Changing a minibinder against a PRC-barrel protein

An isoleucine on one strand of the target offers a binder both a greasy side chain to lean on and a backbone to hydrogen-bond with. The target is a PRC-barrel domain-containing protein from Nitrososphaerota, and the binder is a helical minibinder of 67 residues. All structures and outcomes here are computed predictions, not laboratory measurements.

Target sequence: MGKRYFRRDEIVGKDIISDSAIRLGKVKDIGYDAEGKIVLIYDKPGEGGEEAVPSSQIIAFGDVVLVKSSAIVKTPPMTSPSSEKVCPNCGKVNAPDMIYCTSCGSKLGG

Starting binder: SAYNPSDEELDAMFDKNPDDLAFVLMIQYGIKTAEEAYRKVREMRKDSEEARELVQEYLDMMREIAQ

Predicted structure:
């Protein structure tokens, strides 16, 4: 199986469409929630706030992202690493008070 | 950079993260639907070499997301 590099710019900007054919927004970024699960982040058109769609709610991923309409989750996005620790072994973002990486168990910070 | 998770770590990744592993398949393997991606995750889990490969690709993606 050949590896492909993750390209953020191939994901950012895709329309997010519900399974009721409602355009929810466009992917603004990719990140993870407090549990380390991947989420897609988009801006809501009517409120100016951000929403997160966890990977579990994605029905299809192609030219657009099809999601379950009843499963939109208002989870705070964790895309900014400003105060967070990035694991030097696996690259997972961890909360700033974590001592060990939740993914691989490496000690954070060195 | 080689990743060398134990068998226990591989099992835990599949138990905890089947949705993220399916997402890796959709993004990087061209599987367009979640249903097919979940089926492929379950299939790959049965073969330790494929399971290791999928988890390795997941960890690579997580590292890229973290930047």
């Amino acid at each position: 199986m050949g590896k492909r590099y993750f390209r953020r710019d191939e994901i950012v900007g895709k329309d997010i469409i519900s399974d009721s054919a409602i355009r929810l927004g466009k992917v603004k970024d990719i990140g993870y929630d407090a549990e380390g699960k991947i989420v897609l982040i988009y801006d809501k058109p009517g409120e100016g706030g951000e929403e997160a769609v966890p990977s579990s709610q994605i029905i299809a991923f192609g030219d657009v992202v099809l999601v379950k309409s009843s499963a939109i989750v208002k989870t705070p996005p964790m895309t900014s690493p400003s105060s967070e620790k990035v694991c030097p072994n696996c690259g997972k973002v961890n909360a700033p008070d974590m001592i060990y990486c939740t993914s691989c168990g490496s000690k954070l910070g060195g | 950079s080689a990743y060398n998770p134990s068998d226990e770590e591989l099992d835990a990744m599949f138990d905890k993260n089947p949705d993220d592993l399916a997402f890796v398949l959709m993004i990087q393997y061209g599987i367009k639907t979640a249903e097919e991606a979940y089926r492929k995750v379950r299939e790959m889990r049965k073969d330790s070499e494929e399971a290791r490969e999928l988890v390795q690709e997941y960890l690579d993606m997580m590292r890229e997301i973290a930047q």

Each candidate is made from the baseline, the best design so far, and compared with it. Residues belong to the binder unless assigned to the target.

After A2N+K16R+E64A, the binder is predicted to hold the target about as tightly as the baseline, which stays. In helix 4, Ala64 keeps the contact with target Phe6 but loses a backbone hydrogen bond to target Arg8. Arg16 only grazes target Lys37. The pose shifts, and a new salt bridge from Glu57 to target Lys3 may compensate.

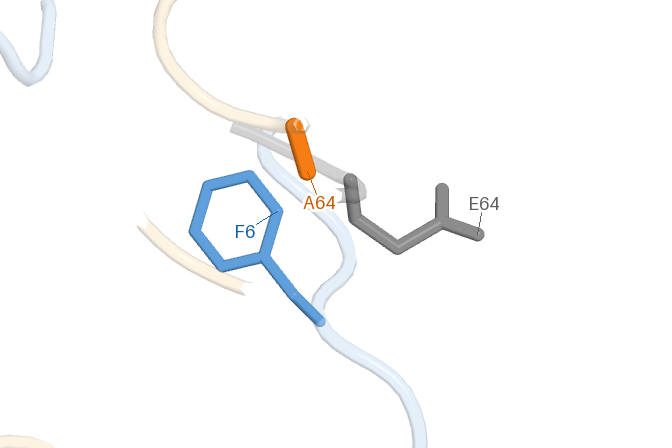
E64A beside target Phe6, with the old side chain gray, the new one orange and the target blue. Each close-up shows one of several predicted models, with close polar atoms joined by dashes; some don't hold up in repeat predictions, and the text doesn't count them.

Modelling of D20I+M61L+R63Y gives greatly impaired binding. Asp20, in helix 2, hydrogen-bonds to target Ser55 and the backbone of target Ile38, the strand isoleucine. Ile20 still fits there but its side chain cannot make either bond, a likely cost that Leu61's added contact with target Ile38 does not repay.

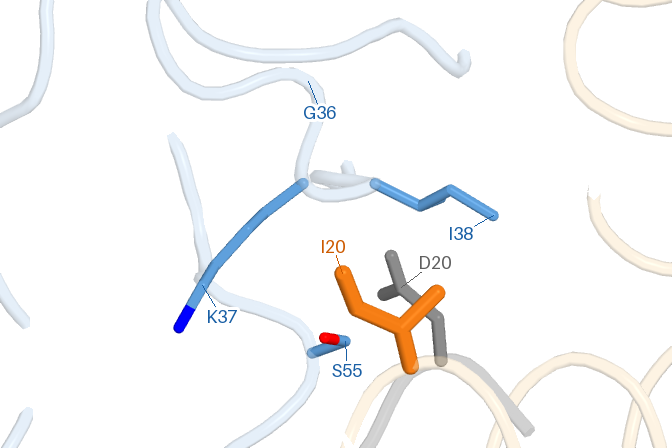
D20I with target Lys37, Ile38 and Ser55.

The Y3E+N17F+Q28L variant is expected to bind about as tightly as the baseline, and is set aside. Phe17 settles against target Lys37, while Leu28 gives up a hydrogen bond to target Arg4. Gain and loss may cancel.

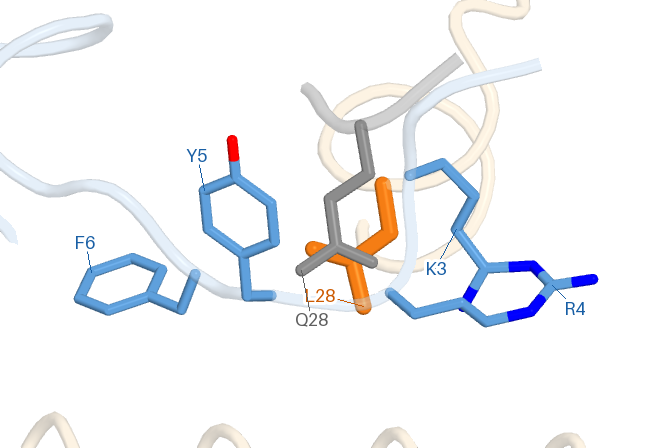
Q28L with target Lys3 through Phe6.

In the F23V+Y38R+D60E variant, predicted recognition of the target improves, making it the new baseline. Phe23 in helix 2 reached target Ile30, Ile38, Ser55, Ile58 and Phe61, of which valine keeps only Ile38 and Ser55. Glu60 loses the salt bridge to target Lys3, and Arg38 stays peripheral. A smaller residue at 23 might let the helix seat more comfortably, but the contacts do not explain the gain.

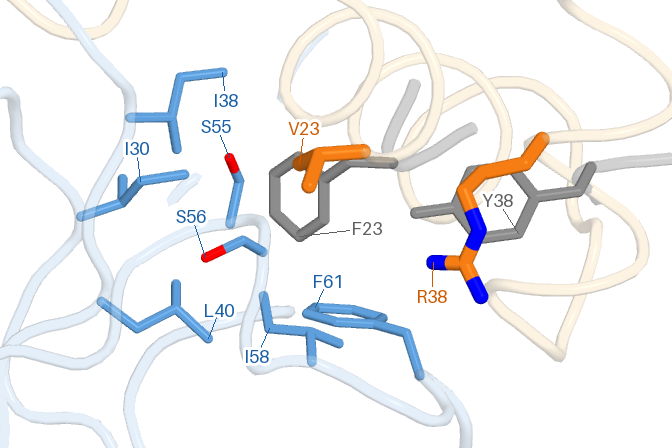
F23V and Y38R with target Ile38, Ser55, Ile58 and Phe61.

After I27V+Q28M+E64A, the modelled grip is about the same, and the baseline stands. Val27 still meets target Ile11 and Phe61, and Ala64 keeps glutamate's contacts. Met28 adds a backbone bond to target Arg4 and rests on target Tyr5 and Phe6, with no net benefit.

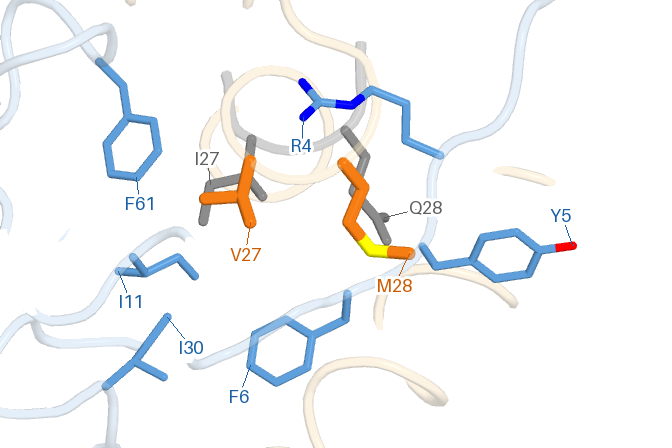
I27V and Q28M with target Tyr5, Phe6, Ile11 and Phe61.

The prediction for I27M+I65Y+Q67Y is severely impaired binding. Ile65, in helix 4, nestles among target Phe6, Ile30, Gly31, Tyr32 and Ile38. Tyrosine reaches only target Arg8 and Ile30, and neighbouring Met61 and Glu64 lose target Phe6. The ring is probably too bulky for this hydrophobic hollow, though the other changes may contribute.

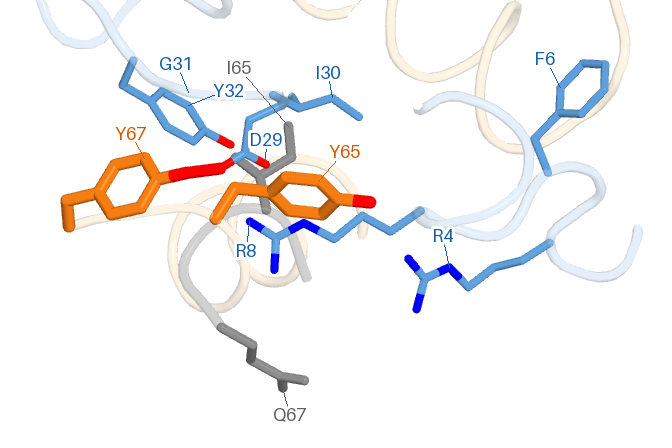
I65Y and Q67Y with target Phe6, Arg8, Ile30 and Tyr32.

The Y3A+D20H variant is expected to bind far less tightly than the baseline. It has no reliable placement, so its contacts cannot be read. Tyr3 had no lasting hold on the target, which points to replacement of the small, hydrogen-bonding Asp20 as the likelier cause.

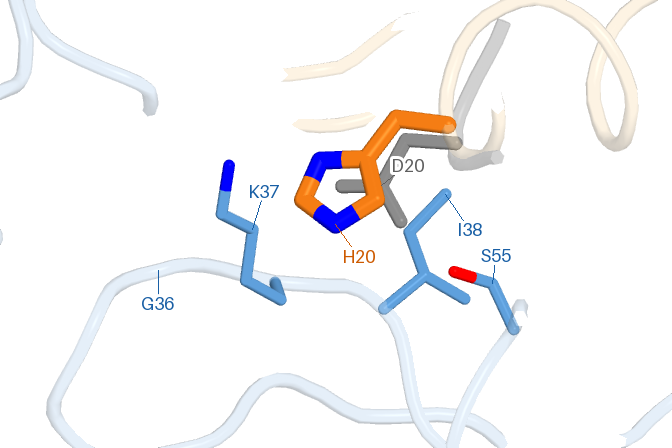
D20H laid onto the earlier pose, with target Ile38 and Ser55.

In K16I+I31D+L59M, computed recognition is much poorer. Ile16 keeps the backbone bond to target Lys37, but Asn17 loses its own bond there and Ile65 leaves target Phe6. Asp31 puts a charge where a loop isoleucine brushed target Phe61. That may be unfavourable, yet these modest differences hardly explain so large a drop.

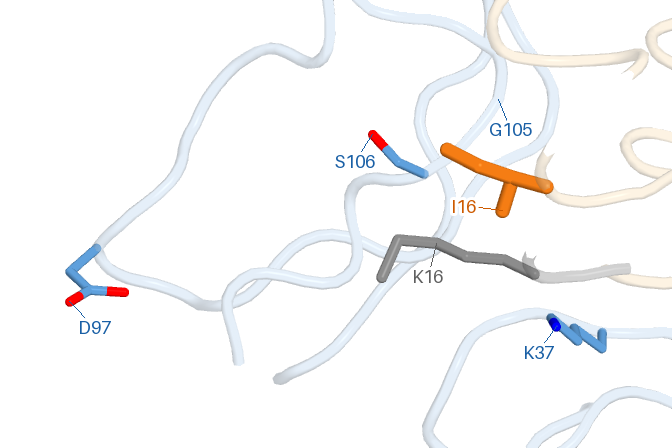
K16I with target Lys37 and Asp97.

After Y29M+I65T, the binder is predicted to hold on far more loosely. Threonine retains target Ile30 and Tyr32 but loses the rest of the hollow and the backbone bond to target Arg8. It seems too small and polar for the site, and Met29's new contact with target Met1 does not rescue the candidate.

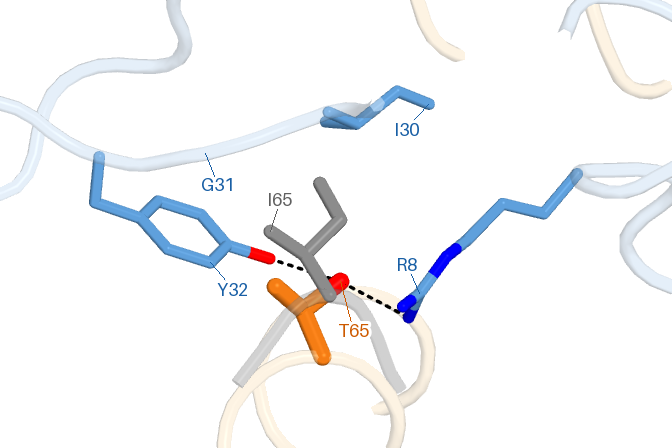
I65T with target Ile30 and Tyr32, the old binder laid onto the new pose.

Modelling of D20W+Y29R gives sharply impaired binding, with no dependable pose. Tyr29 had no stable target contact in the baseline, so suspicion falls on position 20, where a large indole cannot accept hydrogen bonds as a carboxylate does.

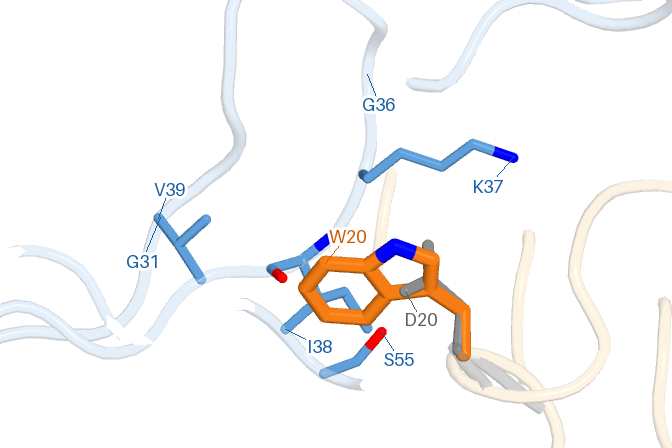
D20W laid onto the earlier pose, with target Ile38 and Ser55.

The N17F+Q28I+R38N variant is expected to bind about as tightly as the baseline, and is not kept. Phe17 trades a hydrogen bond with target Lys37 for nonpolar contact. Ile28 gains target Lys3 and Phe6 and a backbone bond to target Arg4, while Asn38 sits clear. Extra contacts need not bring an advantage.

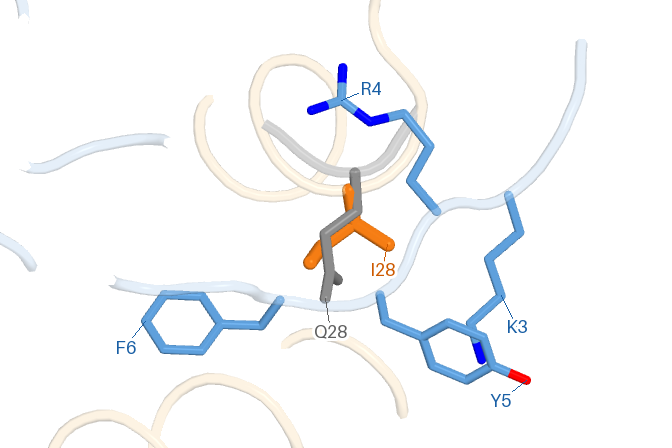
Q28I with target Lys3 through Phe6.

In P5L+N17Y, predicted recognition improves, and both changes enter the baseline. From its loop, Tyr17 lies against target Gly36 and Lys37 and hydrogen-bonds to the backbone of target Glu35. Tyr58 and Met62 also engage target Gly36. Leu5 makes no lasting contact, so tyrosine is the likelier contributor, perhaps through the hydroxyl that phenylalanine lacked, though it is not tested alone.

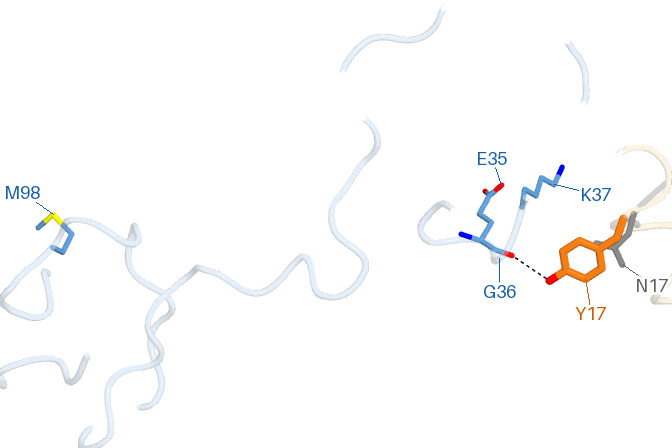
N17Y with target Glu35, Gly36 and Lys37.

After K16R+M26F+I65D, the modelled hold is far looser. Asp65 forms a salt bridge with target Arg8 and a hydrogen bond with target Tyr32, but abandons target Phe6, Ile30 and Gly31. The pose shifts, and Phe26 lacks methionine's contact with target Ile58. New polar bonds apparently cannot replace the hydrophobic fit.

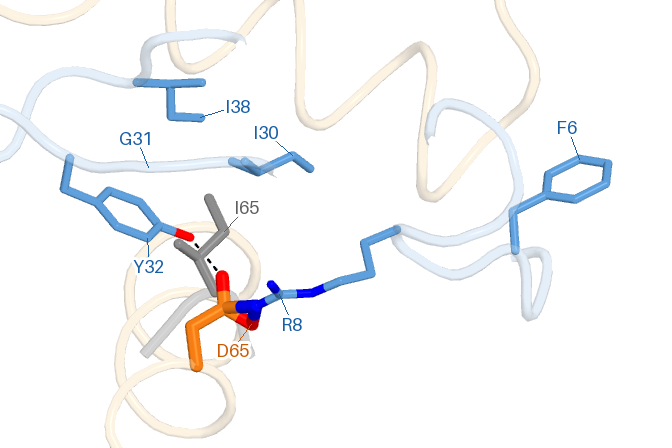
I65D with target Phe6, Arg8 and Tyr32.

The prediction for D19R+E57D is heavily impaired binding, without a trustworthy pose. Asp19 lay against target Ser55 and Ser56, and Glu57 formed a salt bridge with target Arg4. Either a long, positive side chain at 19 or a shortened one at 57 could be responsible.

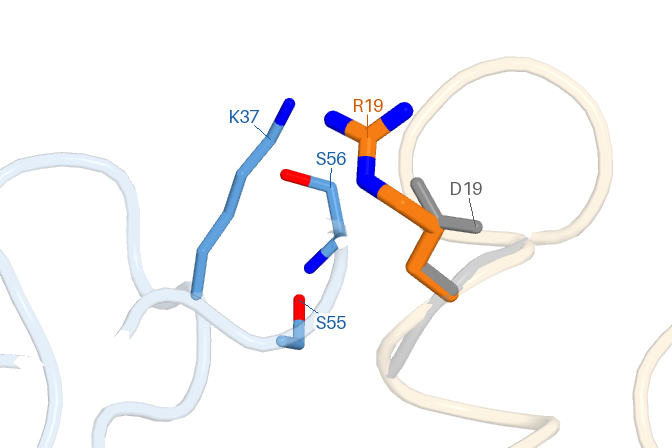
D19R laid onto the earlier pose, with target Lys37, Ser55 and Ser56.

The D19R+Q28Y+Y58F variant is expected to bind much less tightly. Arg19 loses target Ser55 and may be repelled by nearby target Lys37. Phe58 lacks the hydroxyl that bonded to the backbone of target Gly36, and Tyr28 exchanges target Lys3 and Arg4 for Tyr5 and Phe6. Arginine at 19 is again a suspect, but not the only one.

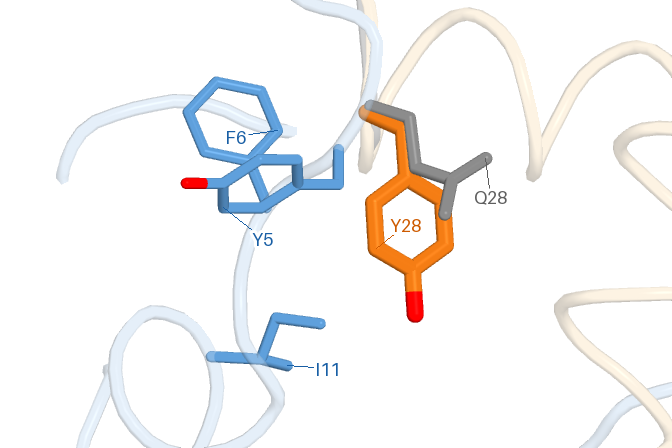
Q28Y with target Tyr5 and Phe6, the old binder laid onto the new pose.

In Q28A+Y58R+E60D, computed recognition is poorer than in the baseline. Ala28 still makes a backbone bond, now to target Arg4, and Asp60 stays off the interface. Arg58 keeps the bond to target Gly36 but loses target Ile38, suggesting that tyrosine's ring matters here. Tyr17 also slips off target Gly36.

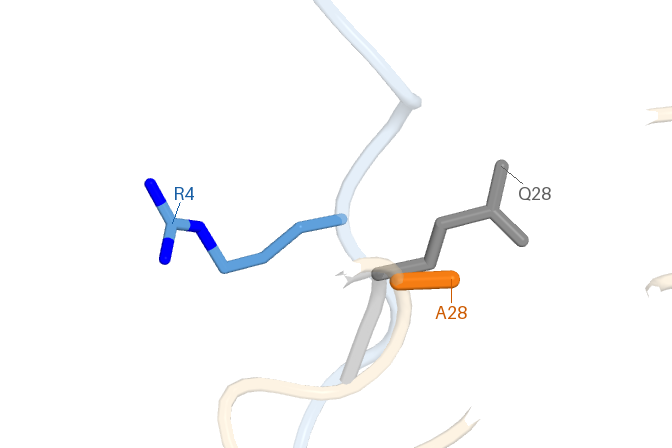
Q28A with target Arg4, the old binder laid onto the new pose.

After V23L+E64K+Q67N, the binder is predicted to hold on about as tightly, so the baseline remains. Leu23 reaches target Ile58 as Met26 loses it, perhaps an even exchange. Lys64 preserves glutamate's contacts despite the reversed charge.

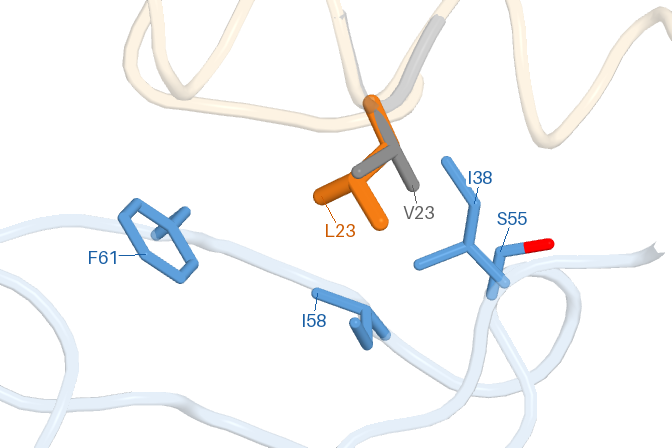
V23L with target Ile38, Ser55 and Ile58, the old binder laid onto the new pose.

Modelling of K16R+E64A gives essentially unaltered binding, and neither change is kept. Arg16, like lysine, only skims target Glu35 and Lys37. Ala64 retains target Phe6 and the backbone bond to target Arg8, so the carboxylate appears dispensable.

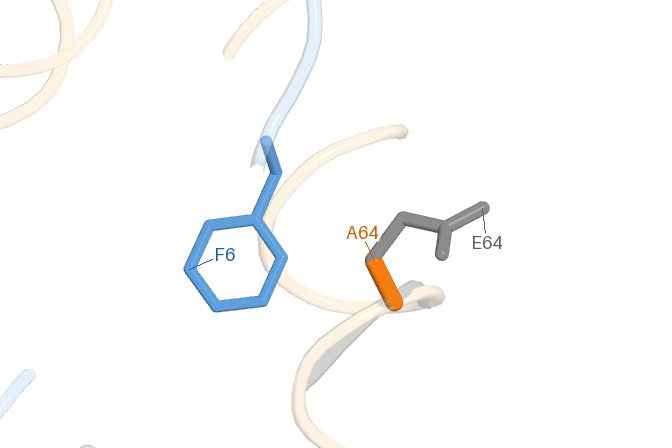
E64A with target Phe6, the old binder laid onto the new pose.

The best design overall carries F23V+Y38R+D60E and P5L+N17Y. It is predicted to bind better than the start, with a confidently modelled interface.

Final binder: SAYNLSDEELDAMFDKYPDDLAVVLMIQYGIKTAEEARRKVREMRKDSEEARELVQEYLEMMREIAQ

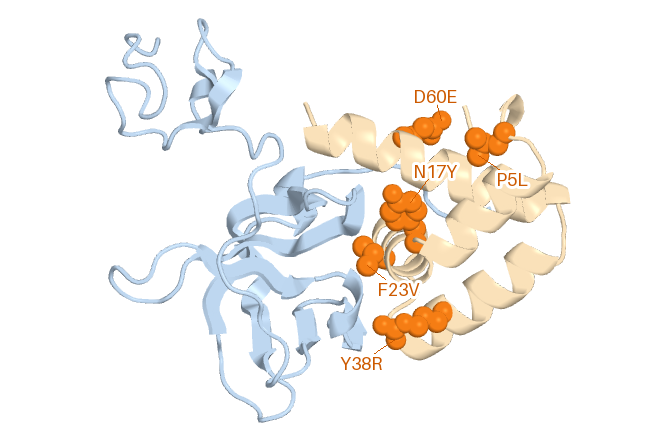
The final complex, with the target pale blue, the binder pale orange and the changed side chains as orange spheres.

The predictions favor a binder that combines hydrophobic fit with hydrogen bonds to the target's backbone. The clearest preferences are aspartate at 20, bonding to target Ile38 and Ser55, and isoleucine at 65, among target Phe6, Ile30 and Tyr32. Tyrosines suit 17 and 58, each supplying a ring and a bond to the backbone around target Gly36. An aliphatic residue suits 23, while nonpolar side chains at 26 and 27 cover target Phe61, and the backbones of Lys32 and Ala34 pair with target Phe61 and Ile59. Positions 28 and 64 tolerate several side chains.

Because changes came in groups, individual blame remains an inference. Even so, the predictions argue against hydrophobic or aromatic replacements at 20, polar, charged or bulky ones at 65, arginine at 19, and giving up either the ring or the hydroxyl at 58.